A nanobody on a bacterial arsenate reductase, one swap after another

We begin with a nanobody of 124 residues, posed on an arsenate reductase of the glutaredoxin type from Bacteriovoracales. Every structure here is modelled, and every verdict on binding is computed from those models, not measured. Both chains are numbered sequentially from their first residue, so the nanobody numbers are not a standard antibody scheme.

Target: MKKAILIHNPRCSKSRGAKEILEEQGIEFDTIDYLKDGLKEKLLSHLPSLLGLTYKEMVREKEDVYKELGLSNKNPSDKEWIQILMKHPILIERPIFIYGERAVVARPSELVTSIL

Starting design: EVQLVESGGGLVRAGGSLRLSCAASLRTFTLSKYLMGWFRQDPGKEREFVAAINWDNGRTSYPDSVKGRFTISKDNARNAVYLQMNNLKPEDTAVYYCAVTRINRGFDDRGAYWGQGTQVTVSS

The two are predicted to dock like this:
């Protein structure tokens, strides 16, 4: 059985849309309300390889915290990024759908089907 | 850096067809690991997703509003995508934007490259 995880913000329309599409497709998946429950270090360490993206490519530059930390002028290590994202999960772009060894940022929501 | 040039917009009667084109100008000669797509926008509203194609495997995605009427395709040699729009309705009237992004990054405001747009007008 493939592991399926939706990194979900229920206040985000694209995240709700992704959830609805997965449910309509009959996909069984776990939901992580990442702003409430946070993101675990092990998951964060695997996200770049699952997505084929760097940490900087998966974060939201418009967030106040991004500016407050001066991230546009920094080049954090992978370990530093994991600590930043555990402390400030709002920085992560959402939703992220993980299916087995693949992941996608589902913007638009329809992209969840691209990795099934 | 990517530059996108859209063409093929215009005025068409309801029930008609149009074919939009978007050519990508890249410093590389391949769109490997990229997703290309089309969005449309009415004034004062957010951009609406229309179609996407995965450059590596050709897999396409559409919202229900255009499924069965619109078809996205690609031409590897020209680094181009096309949007065939059939059975057009007045509600399809919008500025259509071509976009390109890394396959698993999605079309976010920062990570995607966007064209200048081409107007499609469907009259009743």
């Amino acid at each position: 059985m493939k592991k399926a995880i939706l990194i979900h913000n229920p206040r985000c329309s694209k995240s709700r849309g992704a959830k609805e599409i997965l449910e309509e497709q009959g996909i069984e998946f776990d939901t992580i309300d990442y702003l409430k429950d946070g993101l675990k270090e092990k998951l964060l360490s695997h996200l770049p390889s699952l997505l084929g993206l760097t940490y900087k490519e998966m974060v939201r530059e418009k967030e106040d915290v991004y500016k407050e930390l001066g991230l546009s002028n920094k080049n954090p290590s992978d370990k530093e990024w994991i600590q930043i994202l555990m402390k400030h999960p709002i920085l992560i772009e959402r939703p992220i759908f993980i299916y087995g060894e693949r992941a996608v940022v589902a913007r638009p929501s329809e992209l969840v089907t691209s990795i099934l | 850096e990517v530059q996108l040039v859209e063409s093929g917009g215009g005025l068409v009667r309801a029930g008609g067809s149009l074919r939009l084109s978007c050519a990508a100008s890249l410093r590389t000669f391949t769109l490997s690991k990229y997703l290309m797509g089309w969005f449309r926008q009415d004034p004062g509203k957010e951009r609406e997703f229309v179609a996407a194609i995965n450059w590596d495997n050709g897999r396409t995605s559409y919202p229900d509003s255009v499924k069965g009427r619109f078809t996205i395709s690609k031409d590897n040699a020209r680094n181009a995508v096309y949007l065939q729009m059939n059975n057009l309705k007045p509600e399809d009237t919008a500025v259509y934007y071509c976009a390109v992004t890394r396959i698993n990054r999605g079309f976010d405001d920062r990570g995607a490259y966007w064209g200048q747009g081409t107007q499609v007008t469907v009259s009743s």

Most of the contact comes from the binder's third loop, CDR3. Its Arg102 forms a salt bridge with target Glu57 and hydrogen-bonds to the backbone of target Gly52. Asn104 reaches the backbone of target Leu51 with its side chain, while its own backbone pairs with that of target Val105. Arg105 lies against target Leu53 and Glu57, and Phe107 pairs backbone to backbone with target Arg107. Further along, Asp108 sits near target Glu93, Asp109 forms a salt bridge with target Lys62, and Arg110 does the same with target Glu61. Around this loop, Leu35 in CDR1 rests on target Leu111, framework Phe49 on target Pro108 and Glu110, and Arg59 in CDR2 hydrogen-bonds to the backbone of target Thr113. This design is our first template, and each variant is judged against the template of its moment.

1. The first variant is Gly106→Asp, in the middle of CDR3. Glycine has no side chain to offer and only grazes target Val105, Arg107 and Leu111. Binding of the binder after Gly106→Asp is predicted to be on par with that of the template, which stays as it is. The new Asp106 forms a salt bridge with target Arg107, as opposite charges would suggest. But the whole pose shifts, and the side-chain hydrogen bonds from Arg59, Arg102 and Asn104 to the target backbone disappear. Perhaps the gain and the losses roughly cancel.

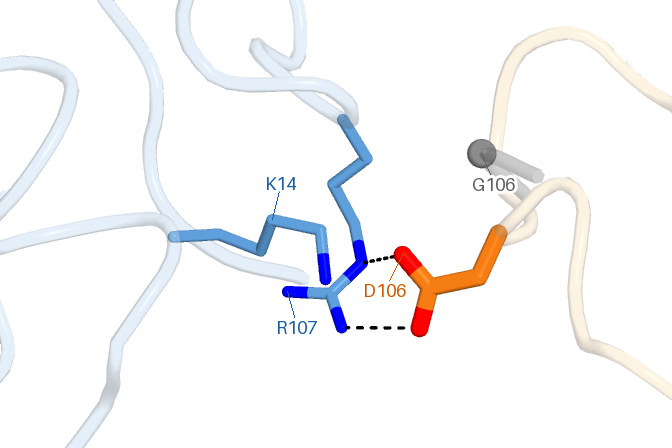
Gly106→Asp in close-up, with the old side chain gray, the new one orange, and target Lys14 and Arg107 blue. The close-ups each come from a single predicted structure, whose polar contacts are dashed; the text goes by what most predictions agree on, which may be fewer bonds.

2. Next comes Ser61→Thr, in CDR2. Serine here comes near target Glu110, Leu111 and Thr113 without settling firmly on any of them. After Ser61→Thr, the affinity for the target is predicted to be higher, so the swap is carried forward and the template now has Thr61. The new side chain rests against target Glu110. Threonine is serine plus a methyl group, and that small extra surface is the likely reason.

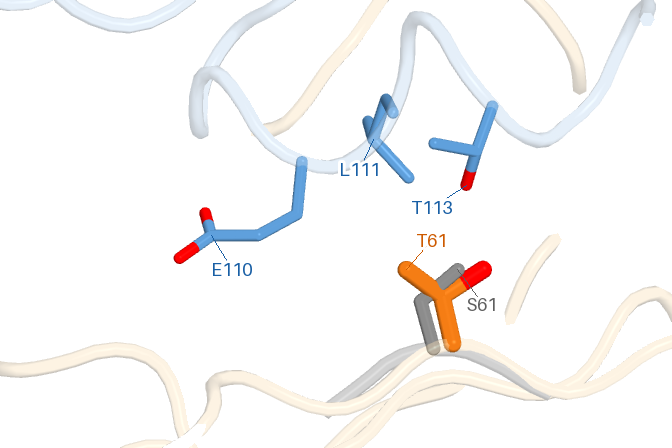
Ser61→Thr in close-up, with target Glu110, Leu111 and Thr113.

3. Now CDR1, with Leu35→Phe. Leucine sits against target Leu111, one greasy side chain on another. If Leu35→Phe were made, binding of this binder to the target would probably be compromised, so the template keeps Leu35. Phenylalanine still covers Leu111, and Phe107 picks up a contact with target Pro108. What goes missing is the hydrogen bond from Arg105 to the backbone of target Glu57. The bulkier ring may disturb its surroundings without adding anything useful at Leu111.

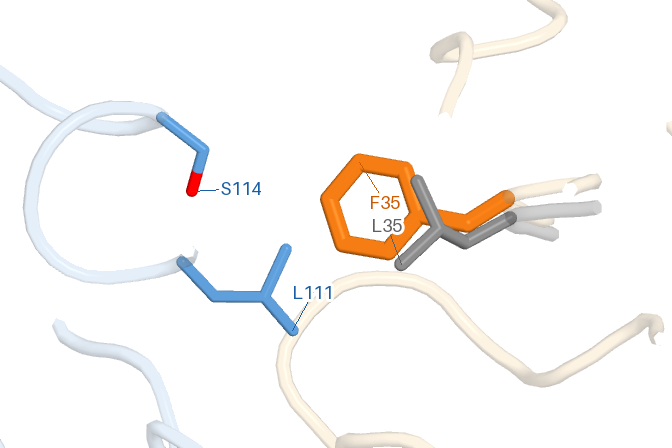
Leu35→Phe in close-up, with target Leu111 and Ser114.

4. Back in CDR3, the swap is Asp108→Thr. The aspartate lies close to target Glu93, so two negative charges face each other. If Asp108→Thr goes ahead, the template is predicted to be outperformed as a binder of the target; the swap is kept, and Thr108 joins Thr61. Threonine now rests against Glu93, and Arg59 gains a hydrogen bond to the backbone of target Ser114. The simplest inference is that removing the binder's negative charge relieves a repulsion.

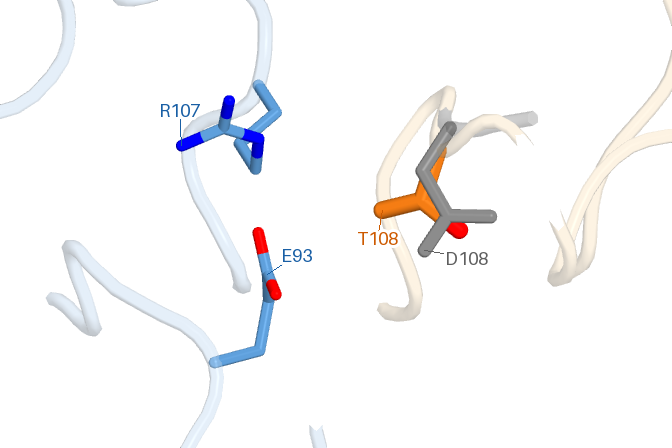
Asp108→Thr in close-up, with target Glu93 and Arg107.

5. Arg102→Asn takes us to the arginine that bridges to target Glu57, hydrogen-bonds to the backbone of target Gly52 and lies on target Leu53. The complex formed by the target and the binder bearing Arg102→Asn is likely much looser than with the template, and Arg102 stays. Asparagine holds no lasting contact with the target. Arg105 does form a salt bridge with Glu57, but the hydrogen bonds from Arg59 to Ser114 and from Asn104 to Leu51 are gone. Asparagine is shorter and uncharged, so it probably cannot replace what the arginine does.

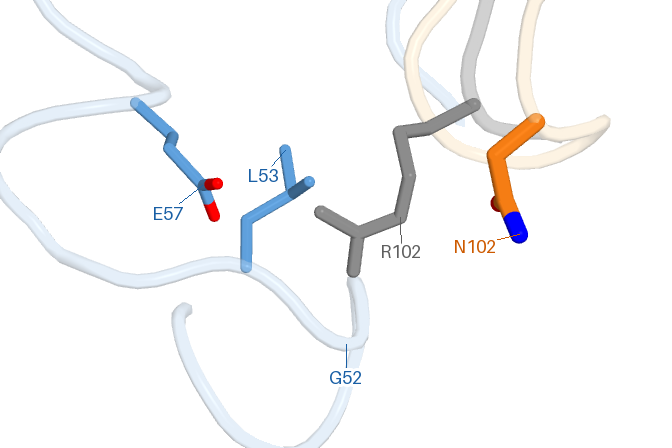
Arg102→Asn in close-up, with target Gly52, Leu53 and Glu57.

6. The same position again, this time Arg102→Thr, with the same three contacts at stake: Gly52, Leu53 and Glu57 of the target. Binding of the binder after Arg102→Thr is predicted to be far worse than that of the template, which is unchanged. Threonine finds no stable partner on the target either. Arg105 again bridges to Glu57, and Phe107 touches target Pro108, yet the same hydrogen bonds from Arg59 and Asn104 are lost. Once more, a short side chain without charge seems a poor stand-in for arginine.

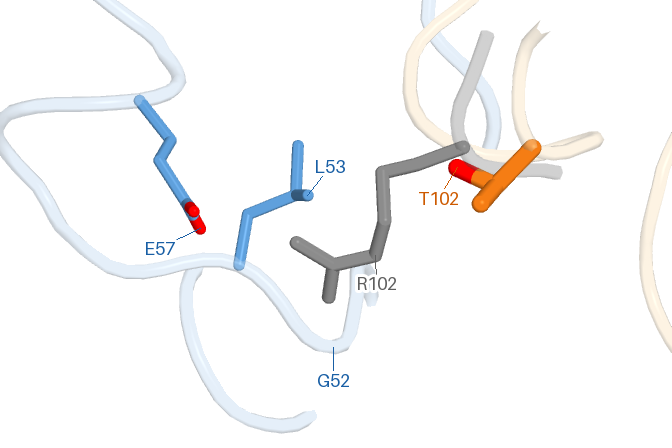
Arg102→Thr in close-up, with target Gly52, Leu53 and Glu57.

7. Arg110→Ala sits near the end of CDR3, where the arginine forms a salt bridge with target Glu61. After Arg110→Ala, the affinity for the target is predicted to be higher, so alanine is carried forward. The template now holds Thr61, Thr108 and Ala110. Alanine merely rests against Glu61, and the salt bridge is gone. The contacts do not explain why losing it should help; at most, they suggest that this charge pair was contributing little.

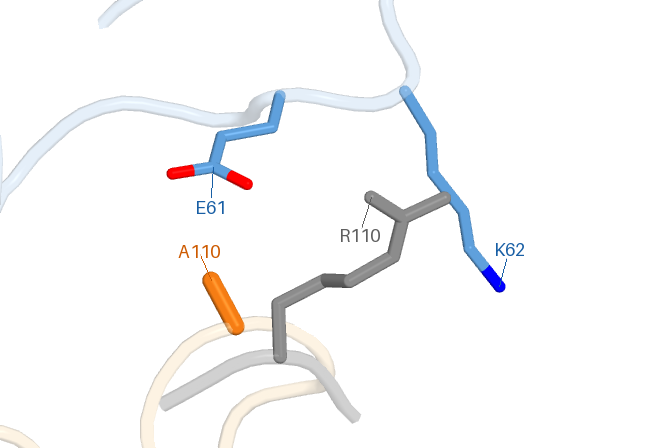
Arg110→Ala in close-up, with target Glu61 and Lys62.

8. At the same place we now try Ala110→Asn, replacing the small alanine that lies against target Glu61. If Ala110→Asn were made, binding of this binder to the target would probably be untouched, and the template keeps Ala110. Asparagine also lies against Glu61 and makes no new contact. The added polar group apparently finds nothing to do here.

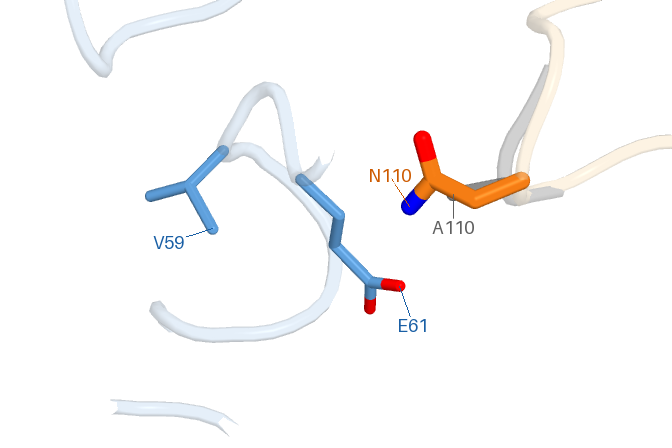
Ala110→Asn in close-up, with target Val59 and Glu61.

9. Arg102→Asp puts a negative charge where the arginine has its salt bridge with target Glu57 and its hydrogen bond to the backbone of target Gly52. If Arg102→Asp goes ahead, the template is predicted to remain by far the better binder of the target, so Arg102 stays. Aspartate only brushes target Leu53. Asn104 trades its hydrogen bond at Leu51 for one to the backbone of target Ala103, and Asp109 no longer lies against target Lys62. Aspartate is short and carries the wrong charge for an acidic partner, which fits the large predicted loss.

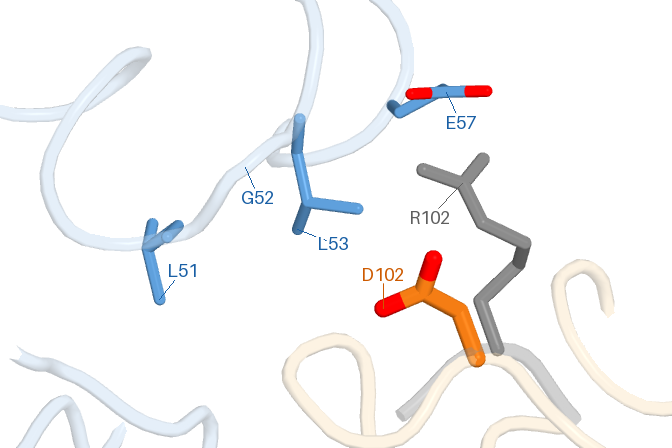
Arg102→Asp in close-up, with target Leu51, Gly52, Leu53 and Glu57.

10. We return to the glycine with Gly106→Ile. In the template, Gly106 still makes only light contact with target Val105, Arg107 and Leu111. The complex formed by the target and the binder bearing Gly106→Ile is likely far looser than with the template, and the glycine stays. The modelling settles on no trustworthy pose, so there are no new contacts to read. A branched, bulky side chain may simply not fit at this tight spot.

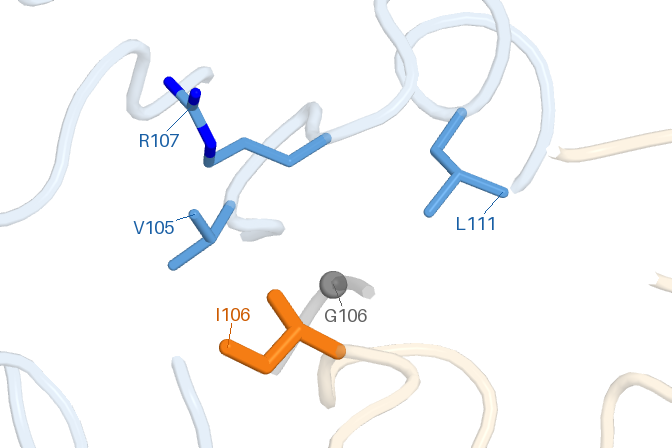
Gly106→Ile in close-up, with target Val105, Arg107 and Leu111.

11. Gly106→Val is a slightly smaller version of the same idea, again replacing a glycine that only skims target Val105, Arg107 and Leu111. Binding of the binder after Gly106→Val is predicted to be far worse than that of the template, which does not change. Here there is a pose to inspect. Valine lies against target Glu93 and Arg107, but the backbone pairings of Asn104 with Val105 and of Phe107 with Arg107 both break. The likely reason is that the added bulk pushes the loop off the target's backbone.

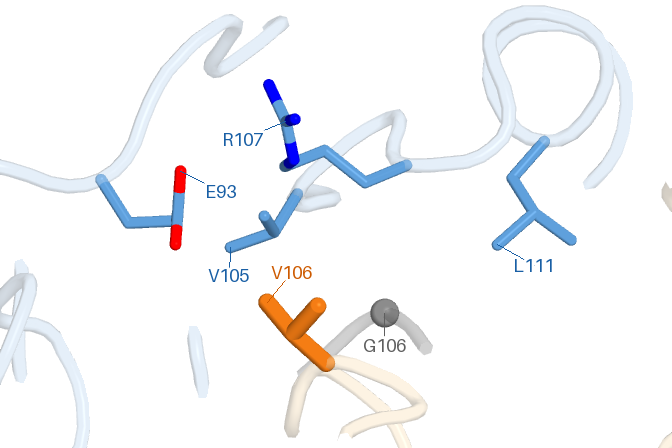
Gly106→Val in close-up, with target Glu93, Val105, Arg107 and Leu111.

12. One residue along is Phe107→Leu. The phenylalanine's listed contact is through its backbone, paired with that of target Arg107. After Phe107→Leu, the affinity for the target is predicted to be much lower, and Phe107 stays. Leucine keeps the backbone pairing and even touches target Pro108, while Asp109 and Ala110 lose their contacts with target Lys62 and Glu61. Those changes hardly account for so large a drop. The aromatic ring may matter in some way the contact list does not show.

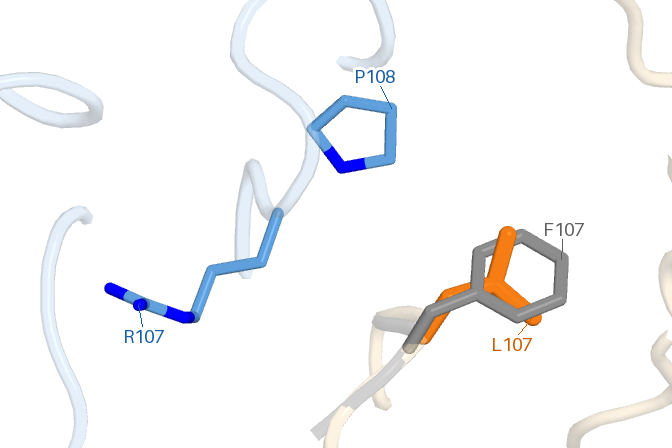
Phe107→Leu in close-up, with target Arg107 and Pro108.

13. Gly106→Glu brings an acid to the glycine position, near target Arg107 and beside Val105 and Leu111. If Gly106→Glu were made, binding of this binder to the target would probably be severely compromised, so Gly106 remains. Again no reliable pose emerges, and no contacts can be read. Glutamate has the same charge as the aspartate of the first variant but is longer, so size is a reasonable suspect, though that earlier comparison was made on a different template.

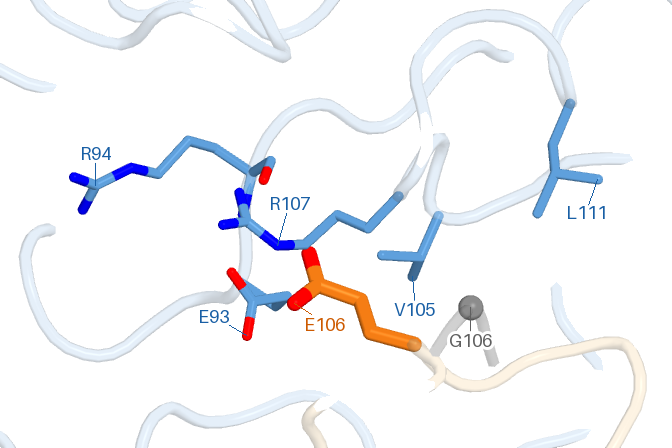
Gly106→Glu in close-up, laid onto the earlier design's pose, with target Glu93, Arg94, Val105, Arg107 and Leu111.

14. In CDR2, Thr61→Tyr replaces the threonine that rests on target Glu110. If Thr61→Tyr goes ahead, the template is predicted to be matched as a binder of the target, and Thr61 is kept. Tyrosine spreads over Glu110, Leu111 and Ser114, a clearly wider footprint. Why this brings no predicted gain is not visible in the contacts; more touching is not always tighter binding.

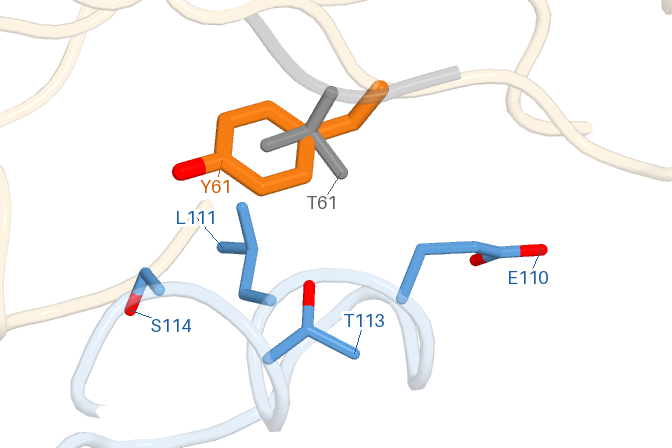
Thr61→Tyr in close-up, with target Glu110, Leu111, Thr113 and Ser114.

15. Asn104→Met changes a residue with two roles. Its side chain hydrogen-bonds to the backbone of target Leu51 and lies on target Val104, while its backbone pairs with Val105. The complex formed by the target and the binder bearing Asn104→Met is likely looser than with the template, which keeps Asn104. Methionine preserves the backbone pairing and the Val104 contact, and adds target Ile115. It cannot replace the hydrogen bond to Leu51, and that lost polar contact is the probable cost.

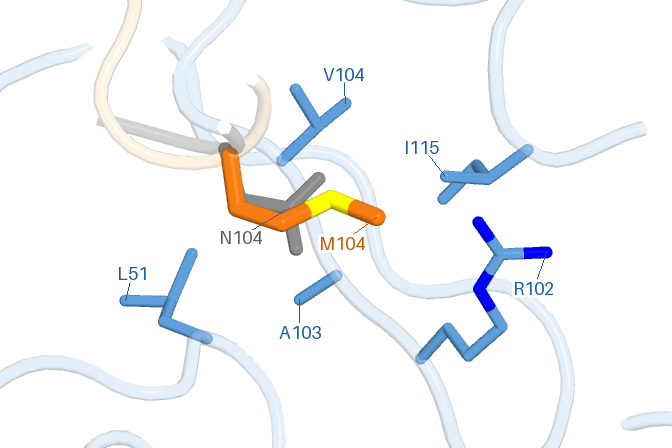
Asn104→Met in close-up, with target Leu51, Arg102, Ala103, Val104 and Ile115.

16. Last is Arg59→Lys, at a CDR2 arginine that hydrogen-bonds to the backbone of target Thr113 and Ser114 and lies against Ser114. Binding of the binder after Arg59→Lys is predicted to be on par with that of the template, which stands. Lysine keeps the Thr113 hydrogen bond and the contact with Ser114, but drops the hydrogen bond to Ser114. Keeping the positive charge and most of the contacts probably suffices.

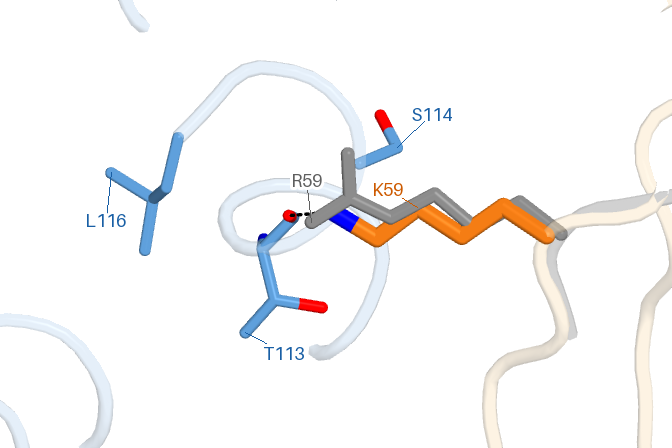
Arg59→Lys in close-up, with target Thr113, Ser114 and Leu116.

The best design overall is therefore the template with Ser61→Thr + Asp108→Thr + Arg110→Ala, and its binding is predicted to be far better than that of the starting design.

Final design: EVQLVESGGGLVRAGGSLRLSCAASLRTFTLSKYLMGWFRQDPGKEREFVAAINWDNGRTTYPDSVKGRFTISKDNARNAVYLQMNNLKPEDTAVYYCAVTRINRGFTDAGAYWGQGTQVTVSS

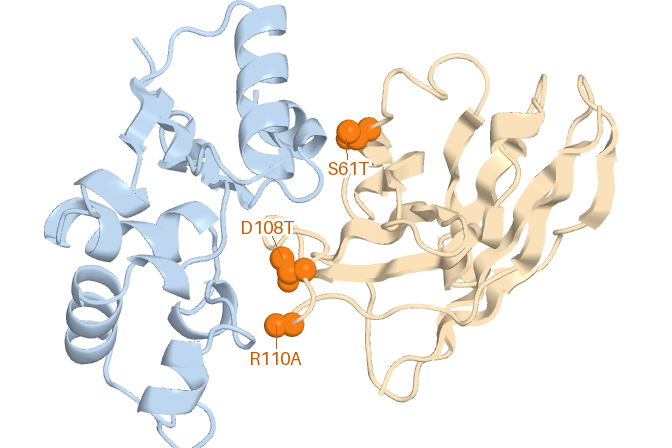
The whole final complex, with the target pale blue, the binder pale orange, and the side chains that differ from the start shown as orange spheres.

So what does this target want from a binder, as far as the predictions go? Above all, they favor an arginine at 102, long and positively charged, reaching target Glu57 and the backbone of Gly52. Asparagine, threonine and aspartate all fall far short there. Next to it, position 104 favors a polar side chain that can hydrogen-bond to the backbone of Leu51; greasy methionine is predicted to be worse. Position 106 favors glycine. Valine, isoleucine and glutamate are all predicted to be far worse, while aspartate held level in the starting design, but only with a shifted pose. Position 107 favors phenylalanine over leucine, for reasons the contacts leave open.

Around that core, the advice is gentler. Near target Glu93, avoid a negative charge at 108; a small, neutral threonine is favored. At 110, a salt bridge with Glu61 is not needed, and alanine or asparagine serves equally well. At 61, threonine improves on serine, and a large tyrosine adds nothing further. At 59, arginine and lysine are interchangeable, so a long, positively charged side chain seems to be enough. At 35, leucine on Leu111 is favored over the bulkier phenylalanine. The broad lesson is to hold the charged and backbone contacts at the center of CDR3, keep the tight turn at Gly106 free of bulk, and look to the edges for small, uncharged improvements.